A tyrosine on a strand near the C-terminus of fructose-1,6-bisphosphatase from Bacillaceae marks the site where a 68-residue minibinder is modelled to dock. All structures and binding effects here are predictions, and experiments might show something different.

Target sequence: MKSIELDFLKVAESAAIAAIPWIGSGNKIEADGAATQAMREKLNEIGMDGRIVIGEGEIDEAPMLFIGEKLGKGGLPKIDIAVDPIEGTTPTVNGQKNAMTVIAAAPRGTLLHAPDMYMMKLAVGPSAKGNIDIDAPLSENLTKVAEAKGKKVNDLNVFVQDRQRHQKYIETIRGMGAKVHLFQDGDVIYATATCLEHLDVDMFLGIGGAPEGVLGAVAMKGLGGEMQAKLLPRDDAEYERCKNMGLNDPEAVLPHSKLVSTNECIFVATGITENLFLKGIQSCPNYHLTQSILINGKERQYRIVESEHKRPEKVK

Starting binder: DDDDPDMKLHIMLEFKPLPDGKARLTKITIYINIPNEETGTAIIITIKIYFDADGNITEIRIEIRIRR

Folding the sequences together gives this model.
């Protein structure tokens, strides 16, 4: 068990390093392709029966890391895998902050097979766990989180993606006197950051991709935070898809346990560009330096890991 | 195994999340690779520092080996 979690660390490091030539390049396709290929190659070196449940798309839409793809050397353990080879492809190719490689792993059948649709997410750290209700008015959630953290509402730091669809949330938060911190990319970053209490991220709130919700939920499960979510089907086809996955009421609250049903989970992120809790890759003449977070939910621990990676020698 | 031929420096800080939202440092691992370019070998030093619940050091392990 110990060796498999470090294998996932190496996968994340390899994918992040593969993105280096594309930082600031403006070339999203090459960046995604390089990181995806490196990730798939390293995943196949792991002694596991691995299955992608969140990946780059369906089998007919993605050549690698497609949903259902079997990876690893086979045998035990049986692992479901959620990946994002580049969380933040746009900031990567623009040389901006908040790009990282993300992997989550858990026993077969314990991760939500998140459909490709919108999800409303509400996330808080350990000090506010048990004090949120995604069906309650946002004003009530702000008050209860402030009480749980021993803060006034006007001292809360609430992180929201800068999108037109969030305008009402932003107005409510500001109307209560709390501080809104807008970001362009980084749902997984800011969901995770709620659990690192020294970063002073009191709440993450927003409507975004359901796959990113599951990735964030795994990190938060290991760190002791809480996420609640709701799928937001936009039409009858999406509604029916929710029912076909066994969600009898697609509008029902998804508690954290429906996103990730076990504490026996692993989350890894390796910085590509810097974010709130990880340095970006530092390129030196002879090596690259990475920084990663490795979260082990079963052991109730996380690690910050700095690693040197020798640069490939070229023919001279 | 301990070595990746493409990895020379590895620092790991291990934390346990606490119920109050703080995190306790439990272990530091430092991996130092000192290559000798003349011989093609390297000295590998691994230092592990362990802490108890009060933040006191309980053990320091140092391993030194030569890699070819």
């Amino acid at each position: 068990m110990k060796s498999i979690e470090l294998d996932f660390l190496k996968v994340a490091e390899s994918a992040a390093i593969a993105a280096i030539p594309w930082i600031g390049s403006g070339n999203k396709i090459e960046a995604d392709g390089a990181a995806t290929q490196a990730m798939r190659e390293k995943l196949n070196e792991i002694g596991m029966d691995g299955r992608i449940v969140i990946g780059e798309g369906e089998i007919d839409e993605a050549p690698m890391l497609f949903i259902g793809e079997k990876l690893g050397k086979g045998g035990l353990p049986k692992i479901d895998i959620a990946v994002d080879p580049i969380e933040g492809t746009t900031p990567t190719v623009n040389g901006q902050k908040n790009a990282m490689t993300v992997i989550a792993a858990a026993p077969r059948g314990t991760l939500l097979h998140a459909p490709d649709m919108y999800m409303m997410k509400l996330a808080v750290g350990p000090s506010a766990k048990g004090n949120i209700d995604i069906d309650a008015p946002l004003s009530e959630n702000l008050t209860k989180v402030a009480e749980a953290k021993g803060k006034k509402v006007n001292d809360l730091n609430v992180f929201v993606q800068d999108r037109q669809r969030h305008q009402k949330y932003i107005e409510t938060i500001r109307g209560m006197g709390a501080k809104v911190h807008l970001f362009q990319d980084g749902d997984v970053i800011y969901a995770t950051a709620t659990c690192l209490e020294h970063l002073d991220v009191d709440m993450f709130l927003g409507i975004g991709g359901a796959p990113e919700g599951v990735l964030g939920a795994v990190a938060m499960k290991g760190l002791g935070g809480e996420m609640q979510a709701k799928l937001l089907p936009r039409d009858d086809a999406e509604y029916e898809r929710c029912k076909n996955m066994g969600l009898n009421d697609p509008e029902a609250v998804l508690p954290h346990s429906k996103l990730v049903s076990t504490n026996e989970c692993i989350f890894v992120a390796t910085g590509i560009t810097e974010n709130l809790f990880l340095k970006g890759i530092q390129s030196c003449p002879n090596y690259h330096l990475t920084q990663s977070i490795l979260i082990n939910g079963k052991e109730r621990q996380y690690r910050i890991v700095e690693s040197e990676h020798k640069r490939p020698e070229k023919v001279k | 195994d301990d070595d990746d031929p493409d990895m020379k420096l590895h620092i790991m800080l291990e934390f346990k999340p606490l119920p109050d939202g703080k995190a306790r440092l439990t272990k530091i691992t430092i991996y130092i690779n000192i290559p000798n370019e003349e011989t093609g070998t390297a000295i590998i030093i691994t230092i592990k520092i362990y802490f108890d619940a009060d933040g006191n050091i309980t053990e320091i392990r140092i391993e030194i080996r030569i890699r070819r």

That tyrosine is the target's Tyr302, and the binder's Phe15, Pro17 and Ala23 gather around it. The binder's first strand runs alongside the target's, making backbone hydrogen bonds to Tyr302, Ile304, Glu306 and Glu308. Each mutant adds one substitution to the incumbent, the best binder so far, and is compared with it.

## Mutant 1: Leu13Ala

In terms of predicted binding, Leu13Ala makes the binder inferior to the incumbent. Leu13, in the binder's first strand, shares a backbone hydrogen bond with the target's Ile304. Alanine could make the same bond, yet the mutant has no reliable docked position. Its lower strand propensity and smaller side chain may leave the strand less well supported.

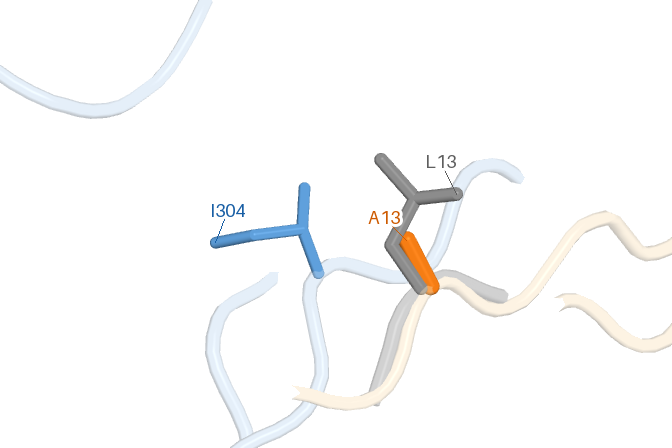
Leu13Ala beside the target's Ile304, with the old side chain in gray, the new one in orange and the target in blue. Here and below, any dashes link polar atoms that lie close in one sampled model; the text counts only contacts that most of the models share.

## Mutant 2: Gly21Ile

Here Gly21Ile sharply lowers predicted binding. Gly21, in the binder's second strand, only grazes the target's Pro126 and Glu197, but with isoleucine the binder cannot be placed with confidence. A branched side chain may lack room here, or the backbone may need angles that glycine adopts more easily.

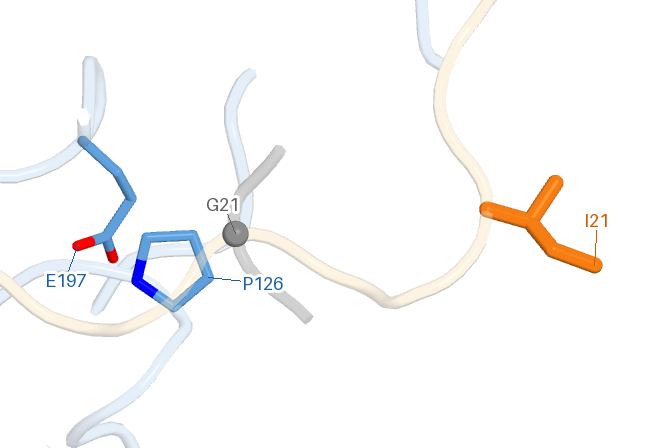
Gly21Ile laid onto the incumbent's pose, near the target's Pro126 and Glu197.

## Mutant 3: Met7Asn

The binder is changed by Met7Asn, and what follows is a severe impairment of modelled binding. Met7, in the loop before the binder's first strand, rests against the target's Ser307. With asparagine, the docking becomes uncertain. The short polar amide probably cannot replace methionine's long, flexible packing surface.

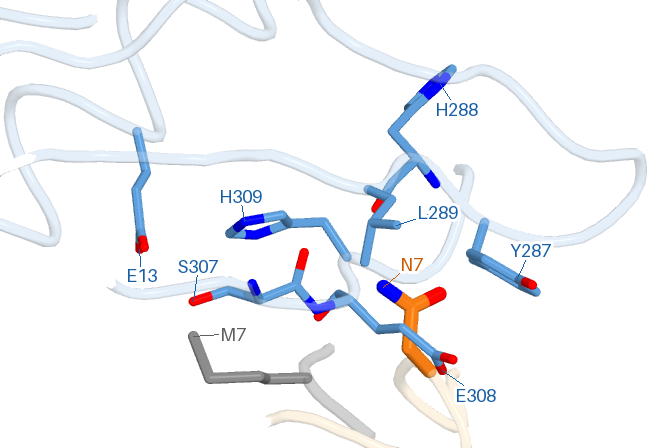
Met7Asn overlaid on the incumbent's pose, with target residues including Tyr287, Leu289, Ser307 and His309.

## Mutant 4: Lys16Asp

For binding to the target, Lys16Asp is predicted to be highly detrimental. The binder's first-strand Lys16 merely brushes the target's Arg300 and Gln301, so direct contacts hardly explain why the mutant lacks a dependable pose. Aspartate is a poor strand former, and the target's nearby Glu299 may also repel it.

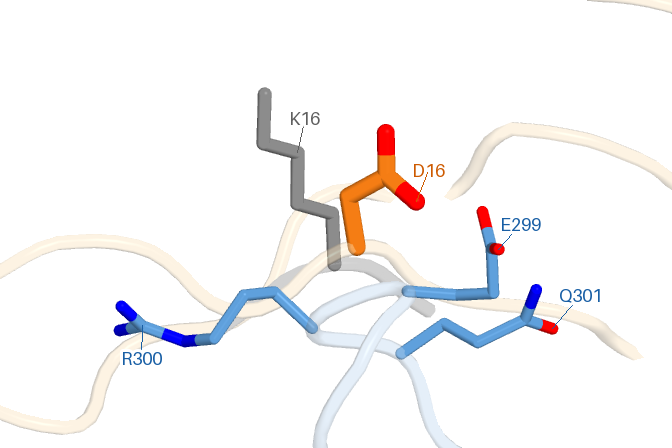
Lys16Asp laid onto the incumbent's pose, beside the target's Glu299, Arg300 and Gln301.

## Mutant 5: Lys8Leu

Lys8Leu makes the binder far superior to the incumbent in computed binding. Position 8, at the start of the binder's first strand, keeps its backbone hydrogen bond to the target's Glu308, and leucine adds packing against the target's Lys310. A lysine's hydrocarbon stem suits a nonpolar neighbor, and removing a like charge beside it may help too. This mutant becomes the incumbent.

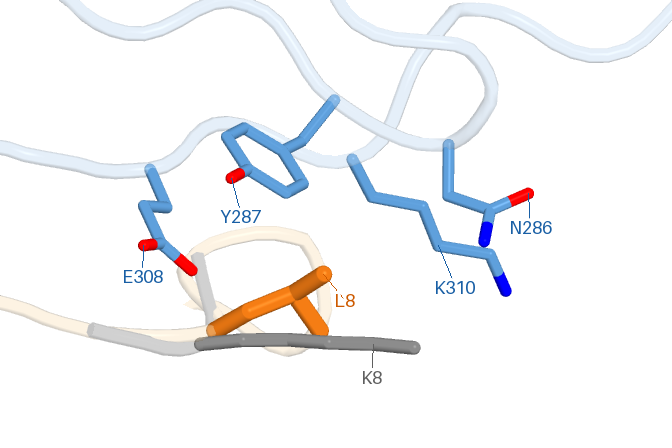
Lys8Leu among the target's Asn286, Tyr287, Glu308 and Lys310.

## Mutant 6: Pro19Phe

Pro19Phe lowers expected binding. In the loop between the binder's first two strands, both proline and phenylalanine only skim the target's Pro126 and Ser127. Elsewhere, the binder's Glu14 loses its packing against the target's Gln301. The aromatic ring gains no real contact, and the loop may miss proline's rigidity.

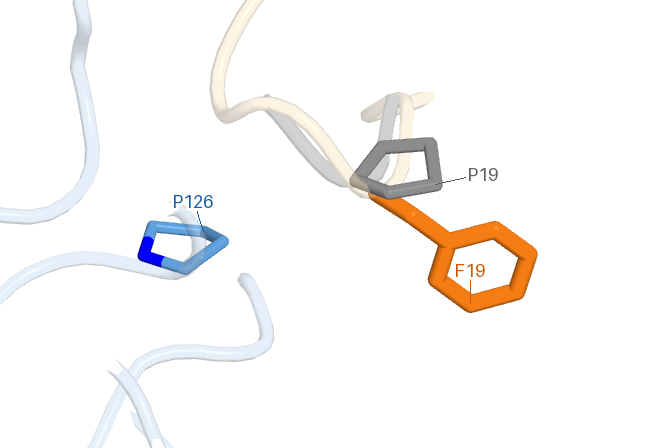
Pro19Phe near the target's Pro126.

## Mutant 7: Met12Leu

With Met12Leu, what follows is a large predicted loss of binding. Either side chain reaches from the first strand to lie against the target's Arg303 and Val305. The binder's His10 gains a hydrogen bond to the target's Ser307, but binder residues Glu14 and Pro17 both stop packing against the target's Gln301. Branched leucine may fit less easily than methionine and shift the strand.

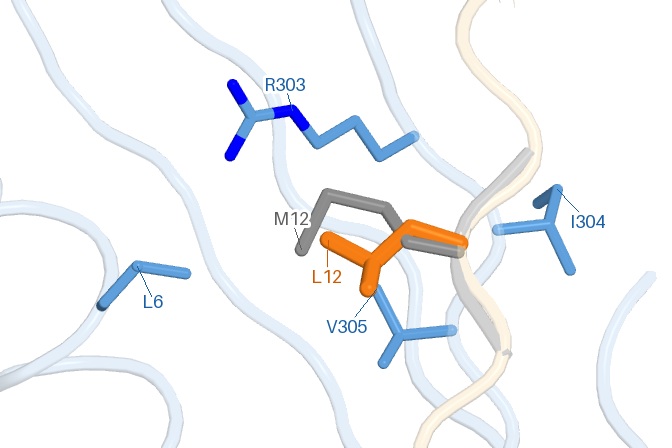
Met12Leu with the target's Leu6, Arg303, Ile304 and Val305.

## Mutant 8: Glu14Leu

For modelled binding, Glu14Leu is strongly detrimental. The binder's first-strand Glu14 forms a hydrogen bond to the target's Gln301 and a salt bridge with its Arg303. Leucine still touches both but makes neither polar interaction, which probably accounts for the drop. The binder's Lys22 also loses its packing against the target's Glu197.

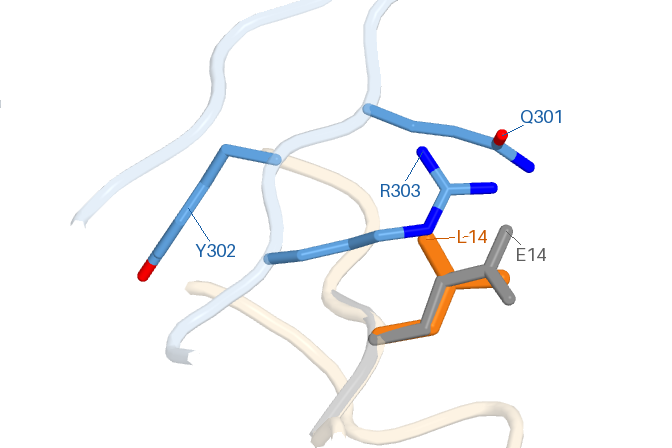
Glu14Leu facing the target's Gln301, Tyr302 and Arg303.

## Mutant 9: Met12Gln

In predicted affinity, Met12Gln leaves the binder inferior to the incumbent. Glutamine preserves the packing against the target's Arg303 and Val305 and adds a hydrogen bond to Arg303. Its unbranched shape may explain why it costs less than leucine, while its polar tip presumably suits the valine less well than methionine does.

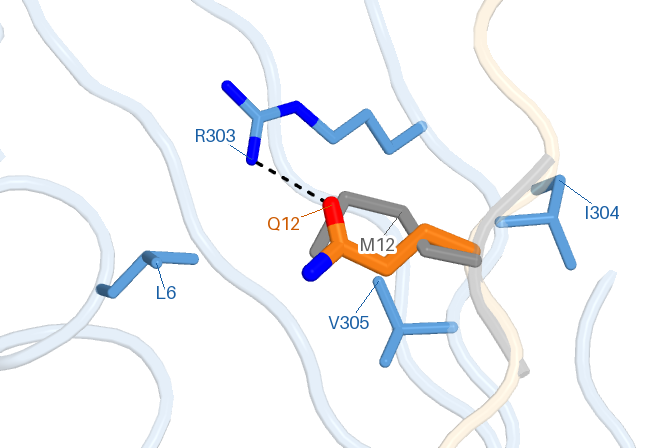
Met12Gln with the target's Leu6, Arg303, Ile304 and Val305.

## Mutant 10: Phe15Arg

Here Phe15Arg lowers computed binding. In the incumbent's first strand, Phe15 makes a backbone hydrogen bond to the target's Tyr302 and nestles against both Tyr302 and Ile304. Arginine holds no consistent contact, and the binder docks differently. This largely hydrophobic patch seems to suit an aromatic ring better than a flexible, charged chain.

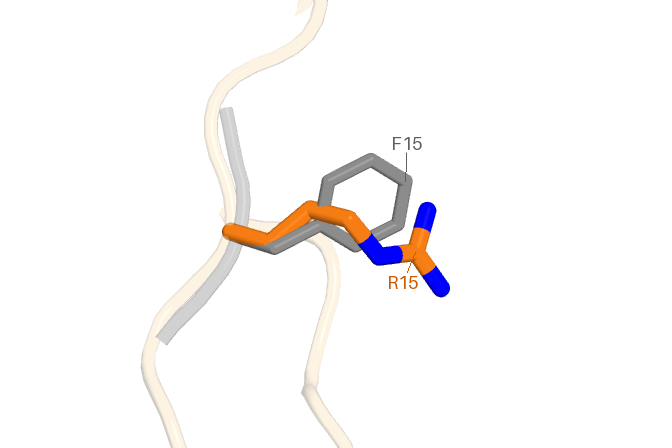
Phe15Arg with the old binder laid onto the new pose and no target residue close enough to draw.

## Mutant 11: Pro19Tyr

The binder is changed by Pro19Tyr, and the expected result is greatly impaired binding. Tyrosine loses even proline's light touch on the target's Pro126 and Ser127. The binder's Glu14 and Pro17 stop packing against the target's Gln301, and the backbone hydrogen bond from binder Gly21 to target Glu197 disappears. As with phenylalanine, this suggests that proline shapes the loop and so positions its neighbors.

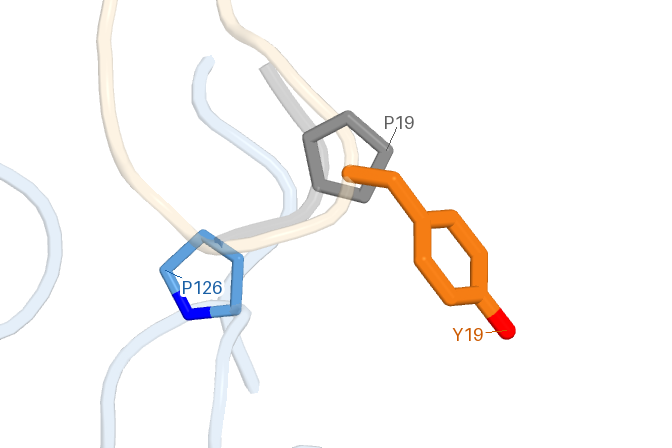
Pro19Tyr with the target's Pro126.

## Mutant 12: His10Arg

For binding to the target, His10Arg is predicted to be beneficial. In the incumbent's first strand, His10 makes only glancing contact with the target's Val305, Glu306 and Ser307. Arginine lies against Val305, hydrogen-bonds to Ser307 and forms a salt bridge with Glu13 on a target helix. Its length and positive charge appear to suit this mixed surface. The mutant becomes the incumbent, with Leu8 retained.

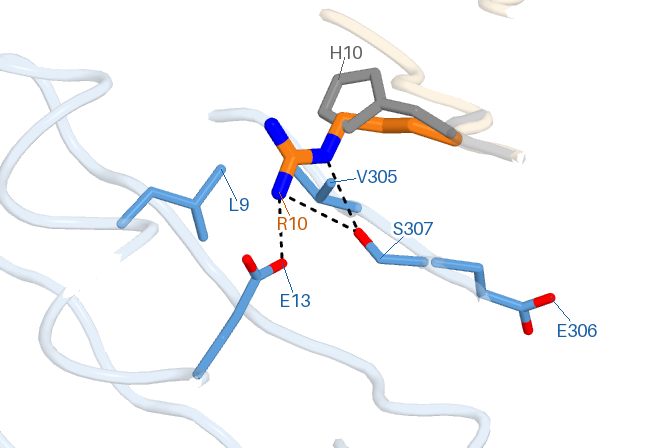
His10Arg among the target's Leu9, Glu13, Val305, Glu306 and Ser307.

## Mutant 13: Glu37Lys

In terms of modelled binding, Glu37Lys puts the binder about on par with the incumbent. Glu37, in a binder loop, forms a salt bridge with the target's Lys310, whereas lysine pairs with the target's Glu313. One ion pair seems to stand in for the other, and the substitution is not carried forward.

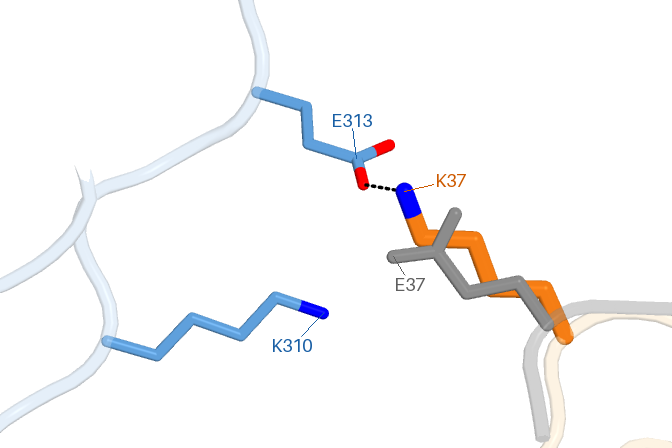
Glu37Lys with the target's Lys310 and Glu313.

## Mutant 14: Leu9Pro

Leu9Pro steeply lowers predicted binding. The binder's first-strand Leu9 packs against the target's Glu308 and shares a backbone hydrogen bond with it, while proline only grazes target residues 305 to 307. The binder's Leu8 leaves the target's Lys310, and binder Arg10 trades its contacts with the target's Glu13 and Val305 for Leu289 and the Glu306 backbone. Proline has no amide hydrogen to donate, so it probably disrupts the strand pairing and lets the binder slip.

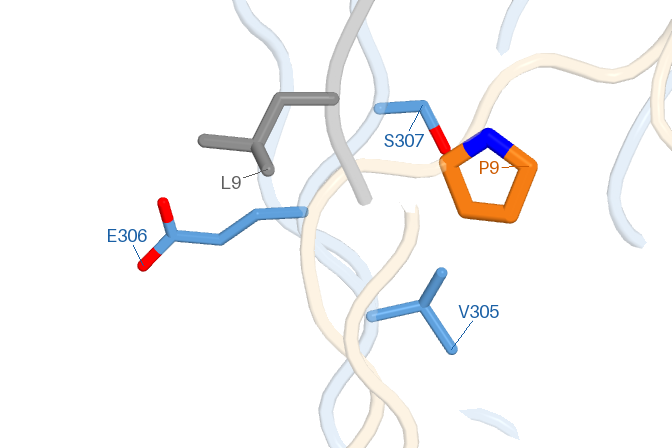
Leu9Pro with the old binder laid onto the new pose, beside the target's Val305, Glu306 and Ser307.

## What the target wants

The best design combines Lys8Leu and His10Arg. Its interface is modelled with confidence, and it is predicted to bind far better than the starting binder.

Final binder: DDDDPDMLLRIMLEFKPLPDGKARLTKITIYINIPNEETGTAIIITIKIYFDADGNITEIRIEIRIRR

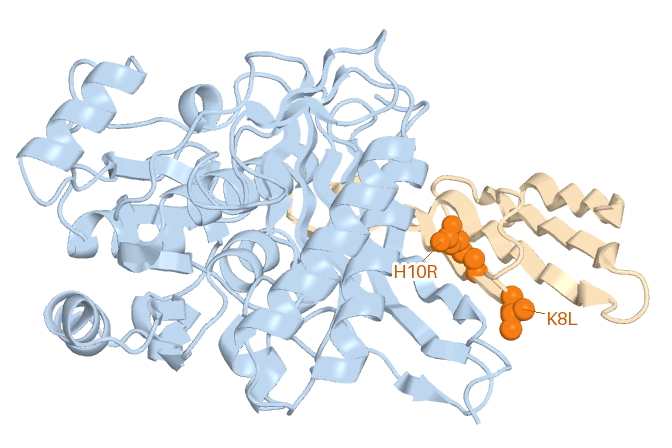
The final complex, with the target in pale blue, the binder in pale orange and the substituted Leu8 and Arg10 side chains as orange spheres.

The predictions favor a binder whose residues 8 to 15 form a regular strand, paired backbone to backbone with the target from Glu308 to Tyr302. Along it, they prefer nonpolar leucine at position 8 against the target's Lys310, and long, positive arginine at 10 to reach its Glu13 and Ser307. They also favor flexible, hydrophobic methionine at 12 over the target's Arg303 and Val305, glutamate at 14 to pair with Arg303, and aromatic phenylalanine at 15 against its Tyr302.

The binder's Pro17 and Ala23 complete the packing around that tyrosine, though neither is varied here. Its Met7, Leu13, Lys16, Pro19 and Gly21 all fare better than the replacements tried, while position 37 accepts either glutamate or lysine.

The predictions disfavor proline at binder position 9, weaker strand formers at 13 and 16, bulky side chains at 19 and 21, and the loss of the acid at 14. They also argue against the polar replacements tried at 7, 12 and 15, and against even the seemingly conservative leucine at 12.